Designing a minibinder against an Rrf2 family regulator

The site posed a mixed chemical problem: within one small patch, a binder had to accommodate two positive charges, two tyrosine rings and several polar groups that could just as well bond to water. The target was an Rrf2 family transcriptional regulator from Bacillota, possibly a single domain of it.

Target sequence: MKISAKGRYGLQAMLDLTLESTELVTLSSIAQRQNISPNYLEQIFSALRKAGLVKSVKGAQGGYTLAHTADRITAGQILRVLEGDLCQIGETVQAMYSDASTQLFLQQEVFEKLQVCVNELLDGLSLESLASEFSKQQQNLNLMYFI

Starting 64-residue minibinder: PFYSEAAIEWLRENLKPGDFDAFLDEYEEVARRVKDEEEGRRELYKFIEENFGAEKAEAAEAAQ

Folding the sequences together gives this model.
């Protein structure tokens, strides 16, 4: 399984959007803070908006907000939107013929189980929980500088 | 291929890892869609220029 650059940058941008306390966050501000090309980020946010994970505000000031509360948007949802084909570990059984018994067995016992584990992990990682953990880590790093 | 190994190595060394990954993803997509080497190279040059700057696009061409 490979996570694309769109997937990785998309997670960074969505976490940034979650951490900002303003009602509206511009793409240029996310691009600057996360050091991502604004043009590349536009493609990412276009896909996220089409999928209903963010909402845009019209006009020259262009900005975004989460479409749902941060506890209801997960890393799994974000990656499924941005990967196009998130993780296809197995093949359909109909594409296999008479010697497919070992392929069917491995599909069921290894690859489908792996897919379930990956989905459960990613769908357990909400933007709210990620933002909370990130903020705790930043507070700990700041305290370290005063010891 | 649209870019030589030398040009790709230059990009690897001169783009942030995430930006280099974005370039590789675009390279793969262009290769699936575009068969003409000149056209594919022009599309990748434009991608580099628009996302990473004209200086990077020019330097990658020079590394060919």
């Amino acid at each position: 399984m490979k996570i694309s650059a769109k997937g990785r940058y998309g997670l960074q941008a969505m976490l940034d959007l979650t951490l900002e306390s303003t009602e509206l966050v511009t793409l240029s501000s996310i691009a600057q803070r996360q050091n991502i090309s604004p043009n590349y980020l536009e493609q990412i946010f276009s896909a996220l908006r089409k999928a209903g994970l963010v909402k845009s505000v019209k006009g020259a000031q262009g900005g975004y907000t989460l479409a749902h509360t941060a506890d209801r948007i997960t890393a799994g949802q974000i990656l499924r939107v941005l990967e196009g084909d998130l993780c296809q570990i197995g093949e359909t059984v109909q594409a296999m013929y008479s010697d497919a018994s070992t392929q069917l067995f491995l599909q069921q016992e290894v690859f489908e189980k792996l897919q379930v584990c990956v989905n459960e992990l990613l769908d357990g990682l909400s933007l709210e929980s990620l933002a909370s953990e990130f903020s705790k880590q930043q507070q700990n790093l700041n305290l370290m500088y005063f010891i | 291929p649209f870019y030589s190994e030398a040009a790709i190595e230059w990009l690897r060394e001169n783009l942030k890892p995430g930006d280099f990954d974005a370039f590789l993803d675009e390279y793969e997509e262009v290769a699936r869609r575009v068969k003409d080497e000149e056209e594919g190279r022009r599309e990748l040059y434009k991608f580099i220029e628009e996302n990473f700057g004209a200086e990077k696009a020019e330097a990658a061409e020079a590394a060919q």

All structures and binding effects described here were computed, not measured.

In the starting model, the binder's Lys16 met the target's Asn35, and its Asp19, Asp21 and Asp25 engaged target Tyr9, Arg8, and Lys2 and Ala5, respectively. Binder Ala22, Phe47 and Asn51 gathered around target Tyr40. Each mutant was compared with the baseline, the best design up to that point, and its substitutions were carried forward only where stated.

1. Lysine 16 to aspartate, with asparagine 51 to aspartate, was predicted to weaken binding greatly. The loop lysine had hydrogen-bonded to the backbone of target Asn35, while the asparagine, on helix 3, had bonded to target Ser37 and the Tyr40 backbone. The mutant had no reliable binding position. Aspartate's side chain cannot donate hydrogen bonds, which may have mattered at either site.

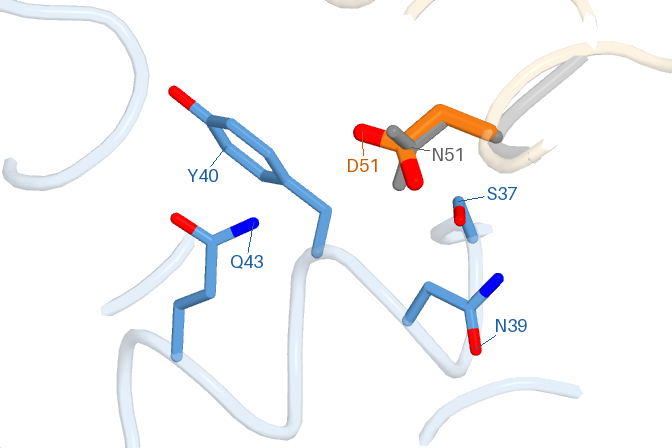
Asparagine 51 to aspartate is laid onto the earlier pose near target Ser37, Asn39, Tyr40 and Gln43, with the old side chain gray, the new one orange and target residues blue. The close-ups each come from a single predicted structure, whose polar contacts are dashed; the discussion ignores those that don't recur across predictions.

2. Asparagine 51 to histidine underperformed badly in silico. The bonds to target Ser37 and Tyr40 gave way to an uncertain arrangement. Histidine can both donate and accept hydrogen bonds, so its larger, rigid ring was a plausible cause.

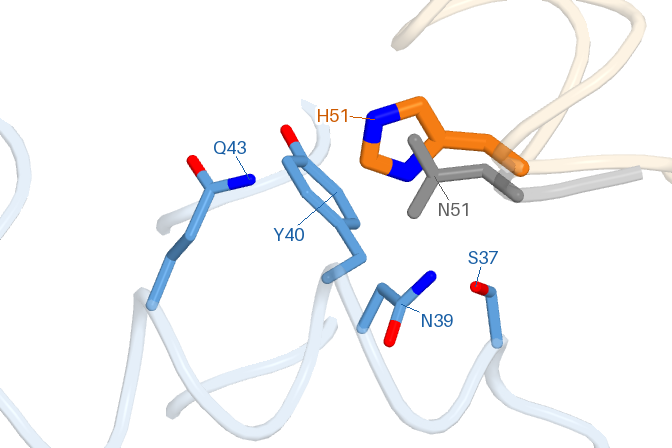
Asparagine 51 to histidine is shown with target Ser37, Asn39, Tyr40 and Gln43.

3. Lysine 16 to proline, with arginine 32 to glutamate, was predicted to strengthen binding greatly, and both entered the baseline. Proline still rested against target Asn35, though without the hydrogen bond. Binder Asp19 gained a bond to target Ser37, and binder Phe52 settled against that serine. Binder Asn51 gained a bond to target Gln43 but lost two involving backbone atoms, with Ser37 and Tyr40, while binder Asp21 lost its packing against target Arg8 but kept the salt bridge. Position 32 made no lasting contact before or after. Proline may have stiffened the loop, and glutamate may have suited the site's positive charge from a distance, but their effects could not be separated.

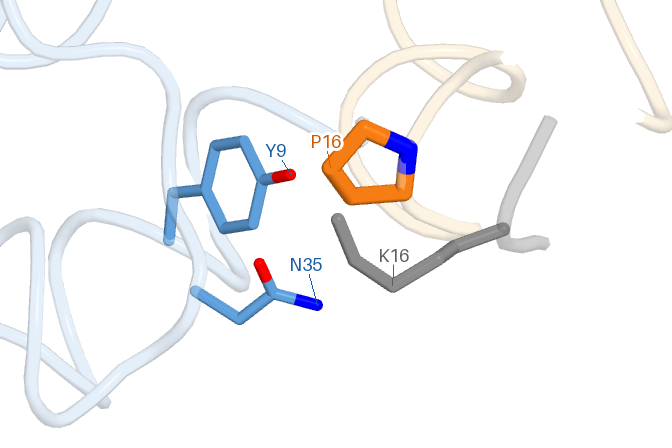
Lysine 16 to proline is shown with target Tyr9 and Asn35.

4. Aspartate 21 to methionine was expected to hurt severely. This helix 2 aspartate had formed the salt bridge with target Arg8, and no dependable complex emerged without it. A neutral, greasy chain presumably could not replace the charge pairing.

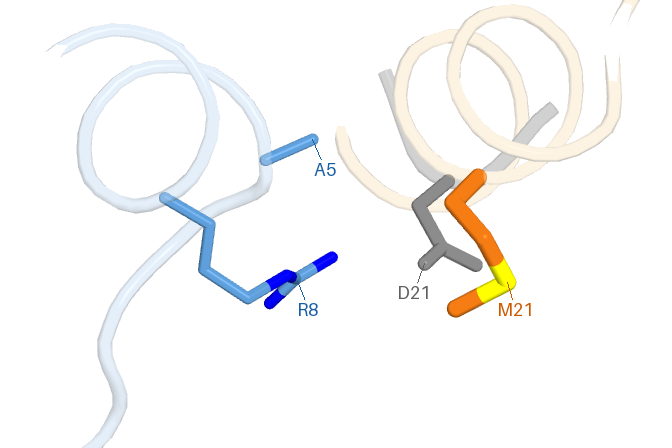
Aspartate 21 to methionine is shown with target Ala5 and Arg8.

5. Aspartate 19 to glutamate, with phenylalanine 47 to isoleucine, fell far below the baseline in silico. The aspartate had hydrogen-bonded to target Tyr9 and Ser37, and the phenylalanine had leaned on target Tyr40. The mutant's contacts were unresolved. Either an overlong acid or the loss of ring-to-ring packing could have been responsible.

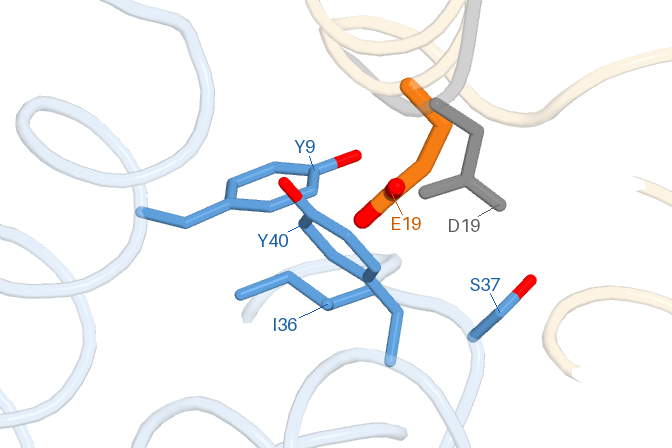
Aspartate 19 to glutamate is laid onto the earlier pose near target Tyr9, Ile36, Ser37 and Tyr40.

6. Aspartate 19 to asparagine was predicted to weaken binding sharply. The binder, previously bonded here to target Tyr9 and Ser37, could no longer be placed with confidence. Asparagine is nearly the same size, which suggested that the two target hydroxyls favored a charged acceptor over a neutral amide.

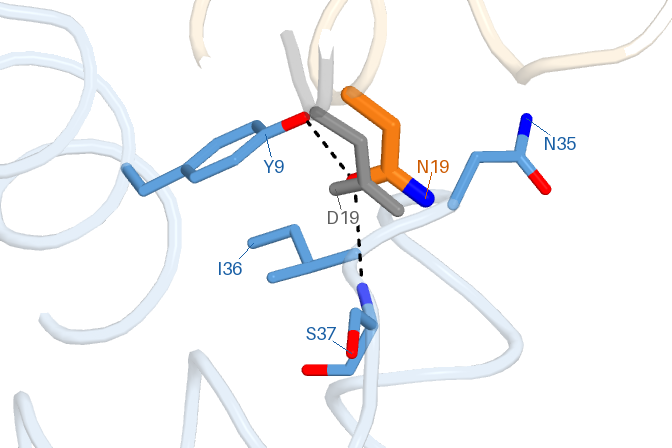
Aspartate 19 to asparagine is shown with target Tyr9, Asn35, Ile36 and Ser37.

7. With aspartate 21 to tryptophan, the mutant underperformed heavily in silico. An indole ring can stack on arginine, but no credible arrangement replaced the salt bridge to target Arg8. As with methionine, the missing negative charge seemed the likeliest explanation.

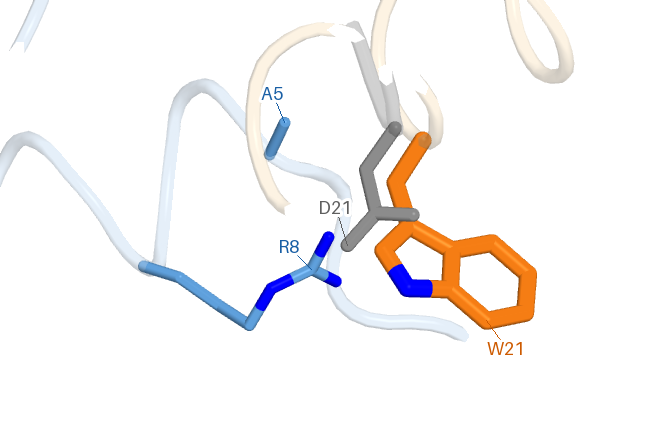
Aspartate 21 to tryptophan is shown with target Ala5 and Arg8.

8. Aspartate 25 to arginine was expected to hurt greatly. The aspartate, on helix 2, had hydrogen-bonded to the backbone of target Ala5, whereas the mutant's placement was uncertain. Arginine's side chain cannot accept such a bond, and target Lys2 and Arg8 may also have repelled it.

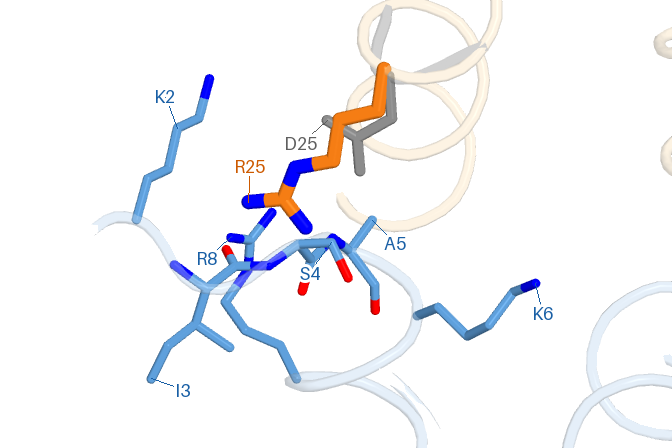
Aspartate 25 to arginine is laid onto the earlier pose near target Lys2, Ala5, Lys6 and Arg8.

9. Alanine 22 to methionine, with glutamate 28 to arginine, brought a large predicted weakening of binding. On helix 2, the alanine had nestled against target Tyr40, and the glutamate had only grazed target Lys2. No trustworthy complex remained. Crowding at the ring and repulsion near the lysine were both possible.

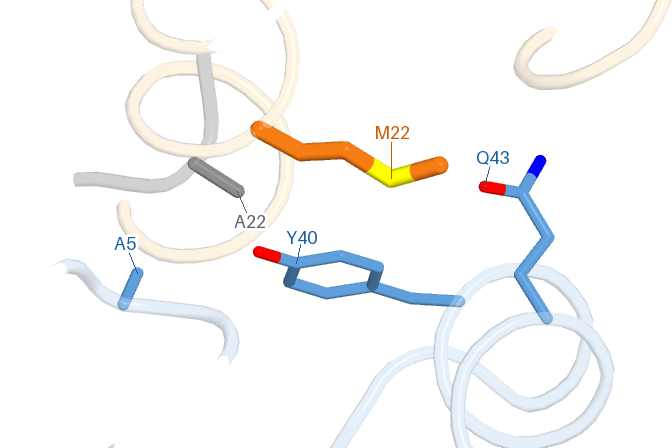
Alanine 22 to methionine is shown with target Ala5, Tyr40 and Gln43.

10. Aspartate 25 to tryptophan underperformed by a wide margin in silico. Where there had been a bond to the target's Ala5 backbone, no contacts could be assigned. Tryptophan is neutral, so the feature it shared with arginine, bulk without an acceptor, may have explained both results.

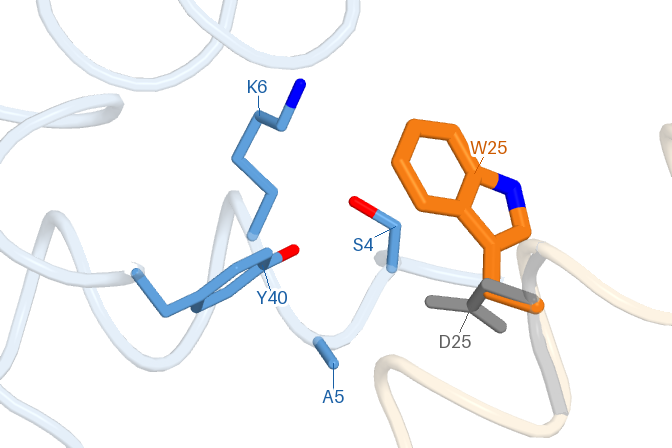
Aspartate 25 to tryptophan is laid onto the earlier pose near target Ser4, Ala5, Lys6 and Tyr40.

11. Alanine 22 to glutamate, with glutamate 28 to aspartate, was expected to hurt badly. The methyl contact with target Tyr40 and the faint touch on Lys2 gave way to an ill-defined complex. Burying a charge against the ring seemed costlier than shortening a peripheral acid, though neither was tested alone.

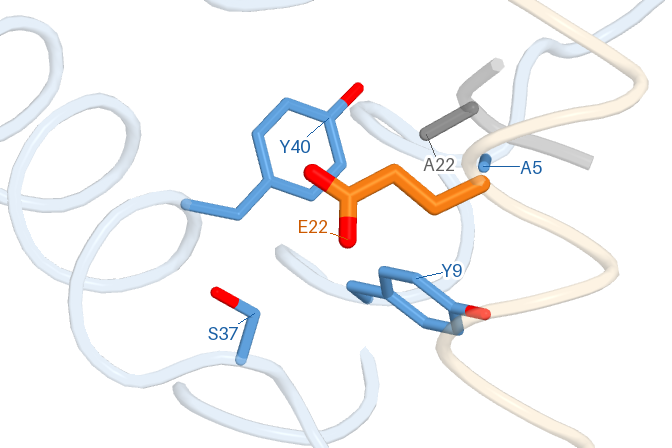
Alanine 22 to glutamate is shown with target Ala5, Tyr9, Ser37 and Tyr40.

12. Aspartate 25 to glutamate, with phenylalanine 52 to leucine, was predicted to weaken binding substantially. Glutamate kept the bond to the target's Ala5 backbone, pressed against Ser4 and Ala5, and added a salt bridge to Arg8. Binder Asn51 also gained a backbone-to-backbone bond with target Tyr40. Leucine, however, scarcely reached target Ser37, where phenylalanine had packed. These contacts did not readily explain so large a decline.

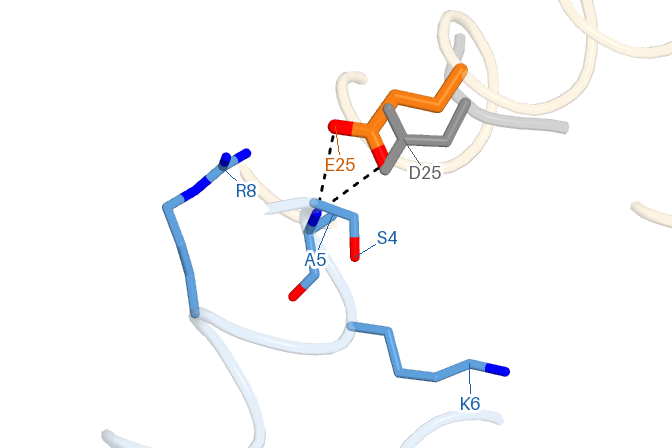
Aspartate 25 to glutamate is shown with target Ser4, Ala5, Lys6 and Arg8.

13. Phenylalanine 47 to tyrosine underperformed severely in silico. The helix 3 ring had lain against target Tyr40, and one added hydroxyl left the binding position in doubt. There may have been neither room nor a hydrogen-bond partner for it.

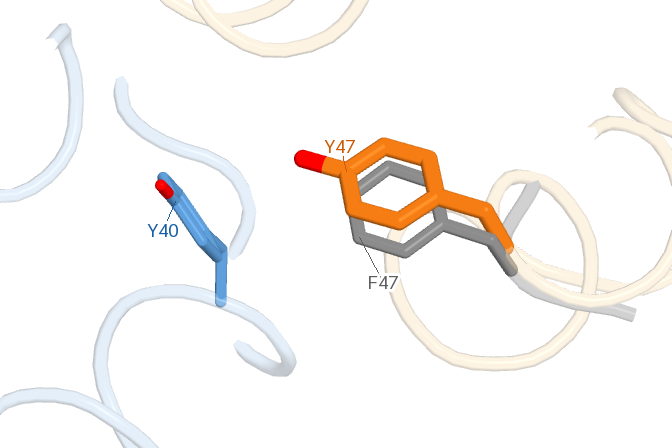
Phenylalanine 47 to tyrosine is shown with target Tyr40.

14. Asparagine 51 to serine outperformed the baseline in silico and was carried forward. Serine kept the packing against target Tyr40 and the bond to Gln43, and its backbone now bonded to that of Tyr40. Binder Phe52 lost its contact with target Ser37. A smaller polar side chain may have let helix 3 sit closer, consistent with the result for the bulkier histidine.

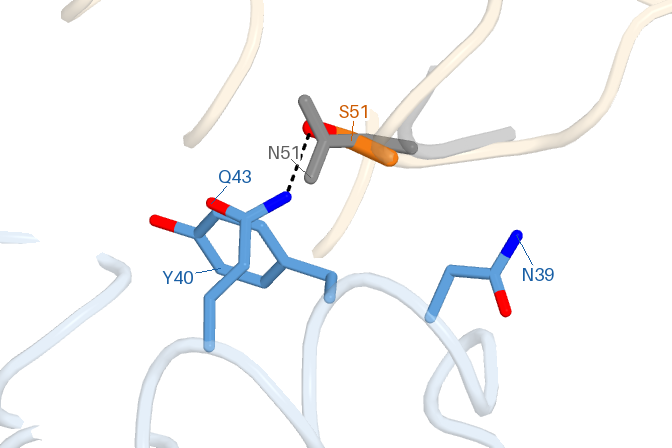
Asparagine 51 to serine is shown with target Asn39, Tyr40 and Gln43.

15. Aspartate 25 to tyrosine, with serine 51 to methionine, was expected to hurt greatly. The aspartate had bonded to target Ala5 and the serine to target Tyr40 and Gln43, but the mutant found no convincing fit. Both substitutions put bulk in place of a short polar group, and either might have sufficed.

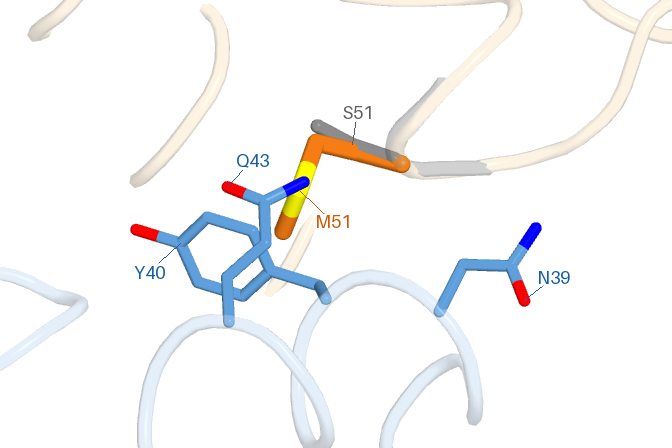
Serine 51 to methionine is laid onto the earlier pose near target Asn39, Tyr40 and Gln43.

16. For glycine 18 to phenylalanine, with alanine 22 to valine, the prediction was much weaker binding. Glycine had brushed target Ala5 and Tyr9, and alanine had sat against Tyr40. The new contacts could not be determined. Either larger side chain may have held helix 2 away from the target, and valine is also a poorer helix former than alanine.

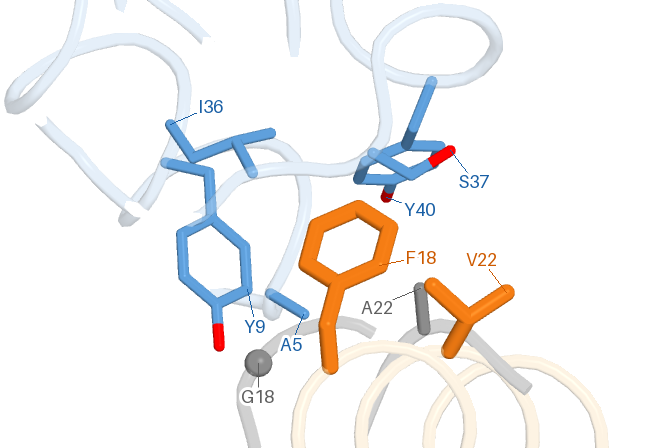
Glycine 18 to phenylalanine and alanine 22 to valine are shown with target Ala5, Tyr9, Ser37 and Tyr40.

17. Proline 16 to serine, with serine 51 to threonine, underperformed by a long way in silico. Ser16 only skimmed target Tyr9 and Asn35, where proline had packed against the latter. Thr51 still touched target Tyr40 but lost the hydrogen bonds to it and to Gln43. Binder Asp19 lost its packing with target Tyr9 and its bond to the Ser37 backbone, and binder Phe52 shifted from target Tyr40 to Ser37. A looser loop, threonine's extra methyl, or both may have displaced the interface.

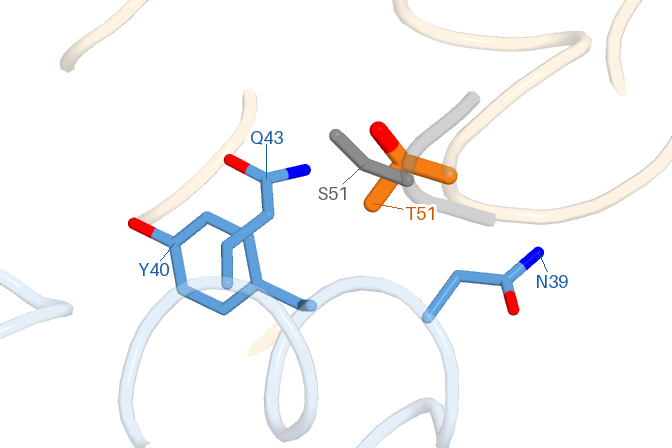
Serine 51 to threonine is shown with target Asn39, Tyr40 and Gln43.

The best design overall was mutant 14, which combined lysine 16 to proline, arginine 32 to glutamate and asparagine 51 to serine. It far outperformed the starting design in silico, and its interface was confidently predicted.

Final sequence: PFYSEAAIEWLRENLPPGDFDAFLDEYEEVAERVKDEEEGRRELYKFIEESFGAEKAEAAEAAQ

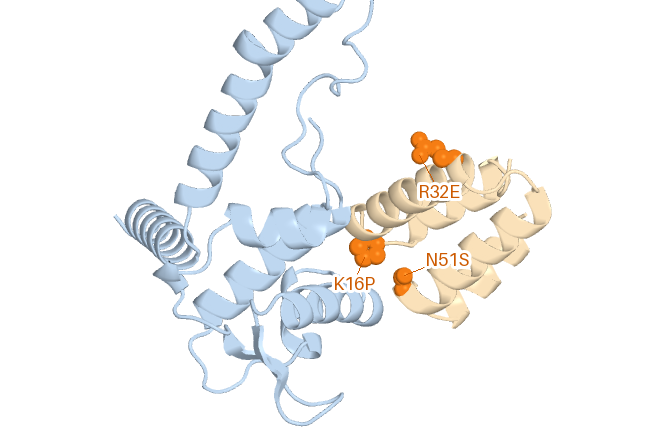
The whole final complex is shown with the target pale blue, the binder pale orange and the side chains that differ from the start as orange spheres.

What, then, did this target want? The predictions favored three short acids on binder helix 2: Asp19 for target Tyr9 and Ser37, Asp21 for target Arg8, and Asp25 for the target's Ala5 backbone. Around target Tyr40, they favored close nonpolar packing by the binder's small Ala22 and aromatic Phe47 and Phe52. Binder position 51 did best as a small, polar serine that reached target Tyr40 and Gln43, while the backbone of neighboring Glu50 bonded to target Asn39. Binder Pro16, against target Asn35, and Glu32 were favored as a pair.

The predictions argued against removing the charge at binder positions 19, 21 or 25, adding a hydroxyl at 47, or putting a ring at 51. Larger residues at 22 and longer acids at 19 or 25 were also disfavored, although that evidence came only from double mutants.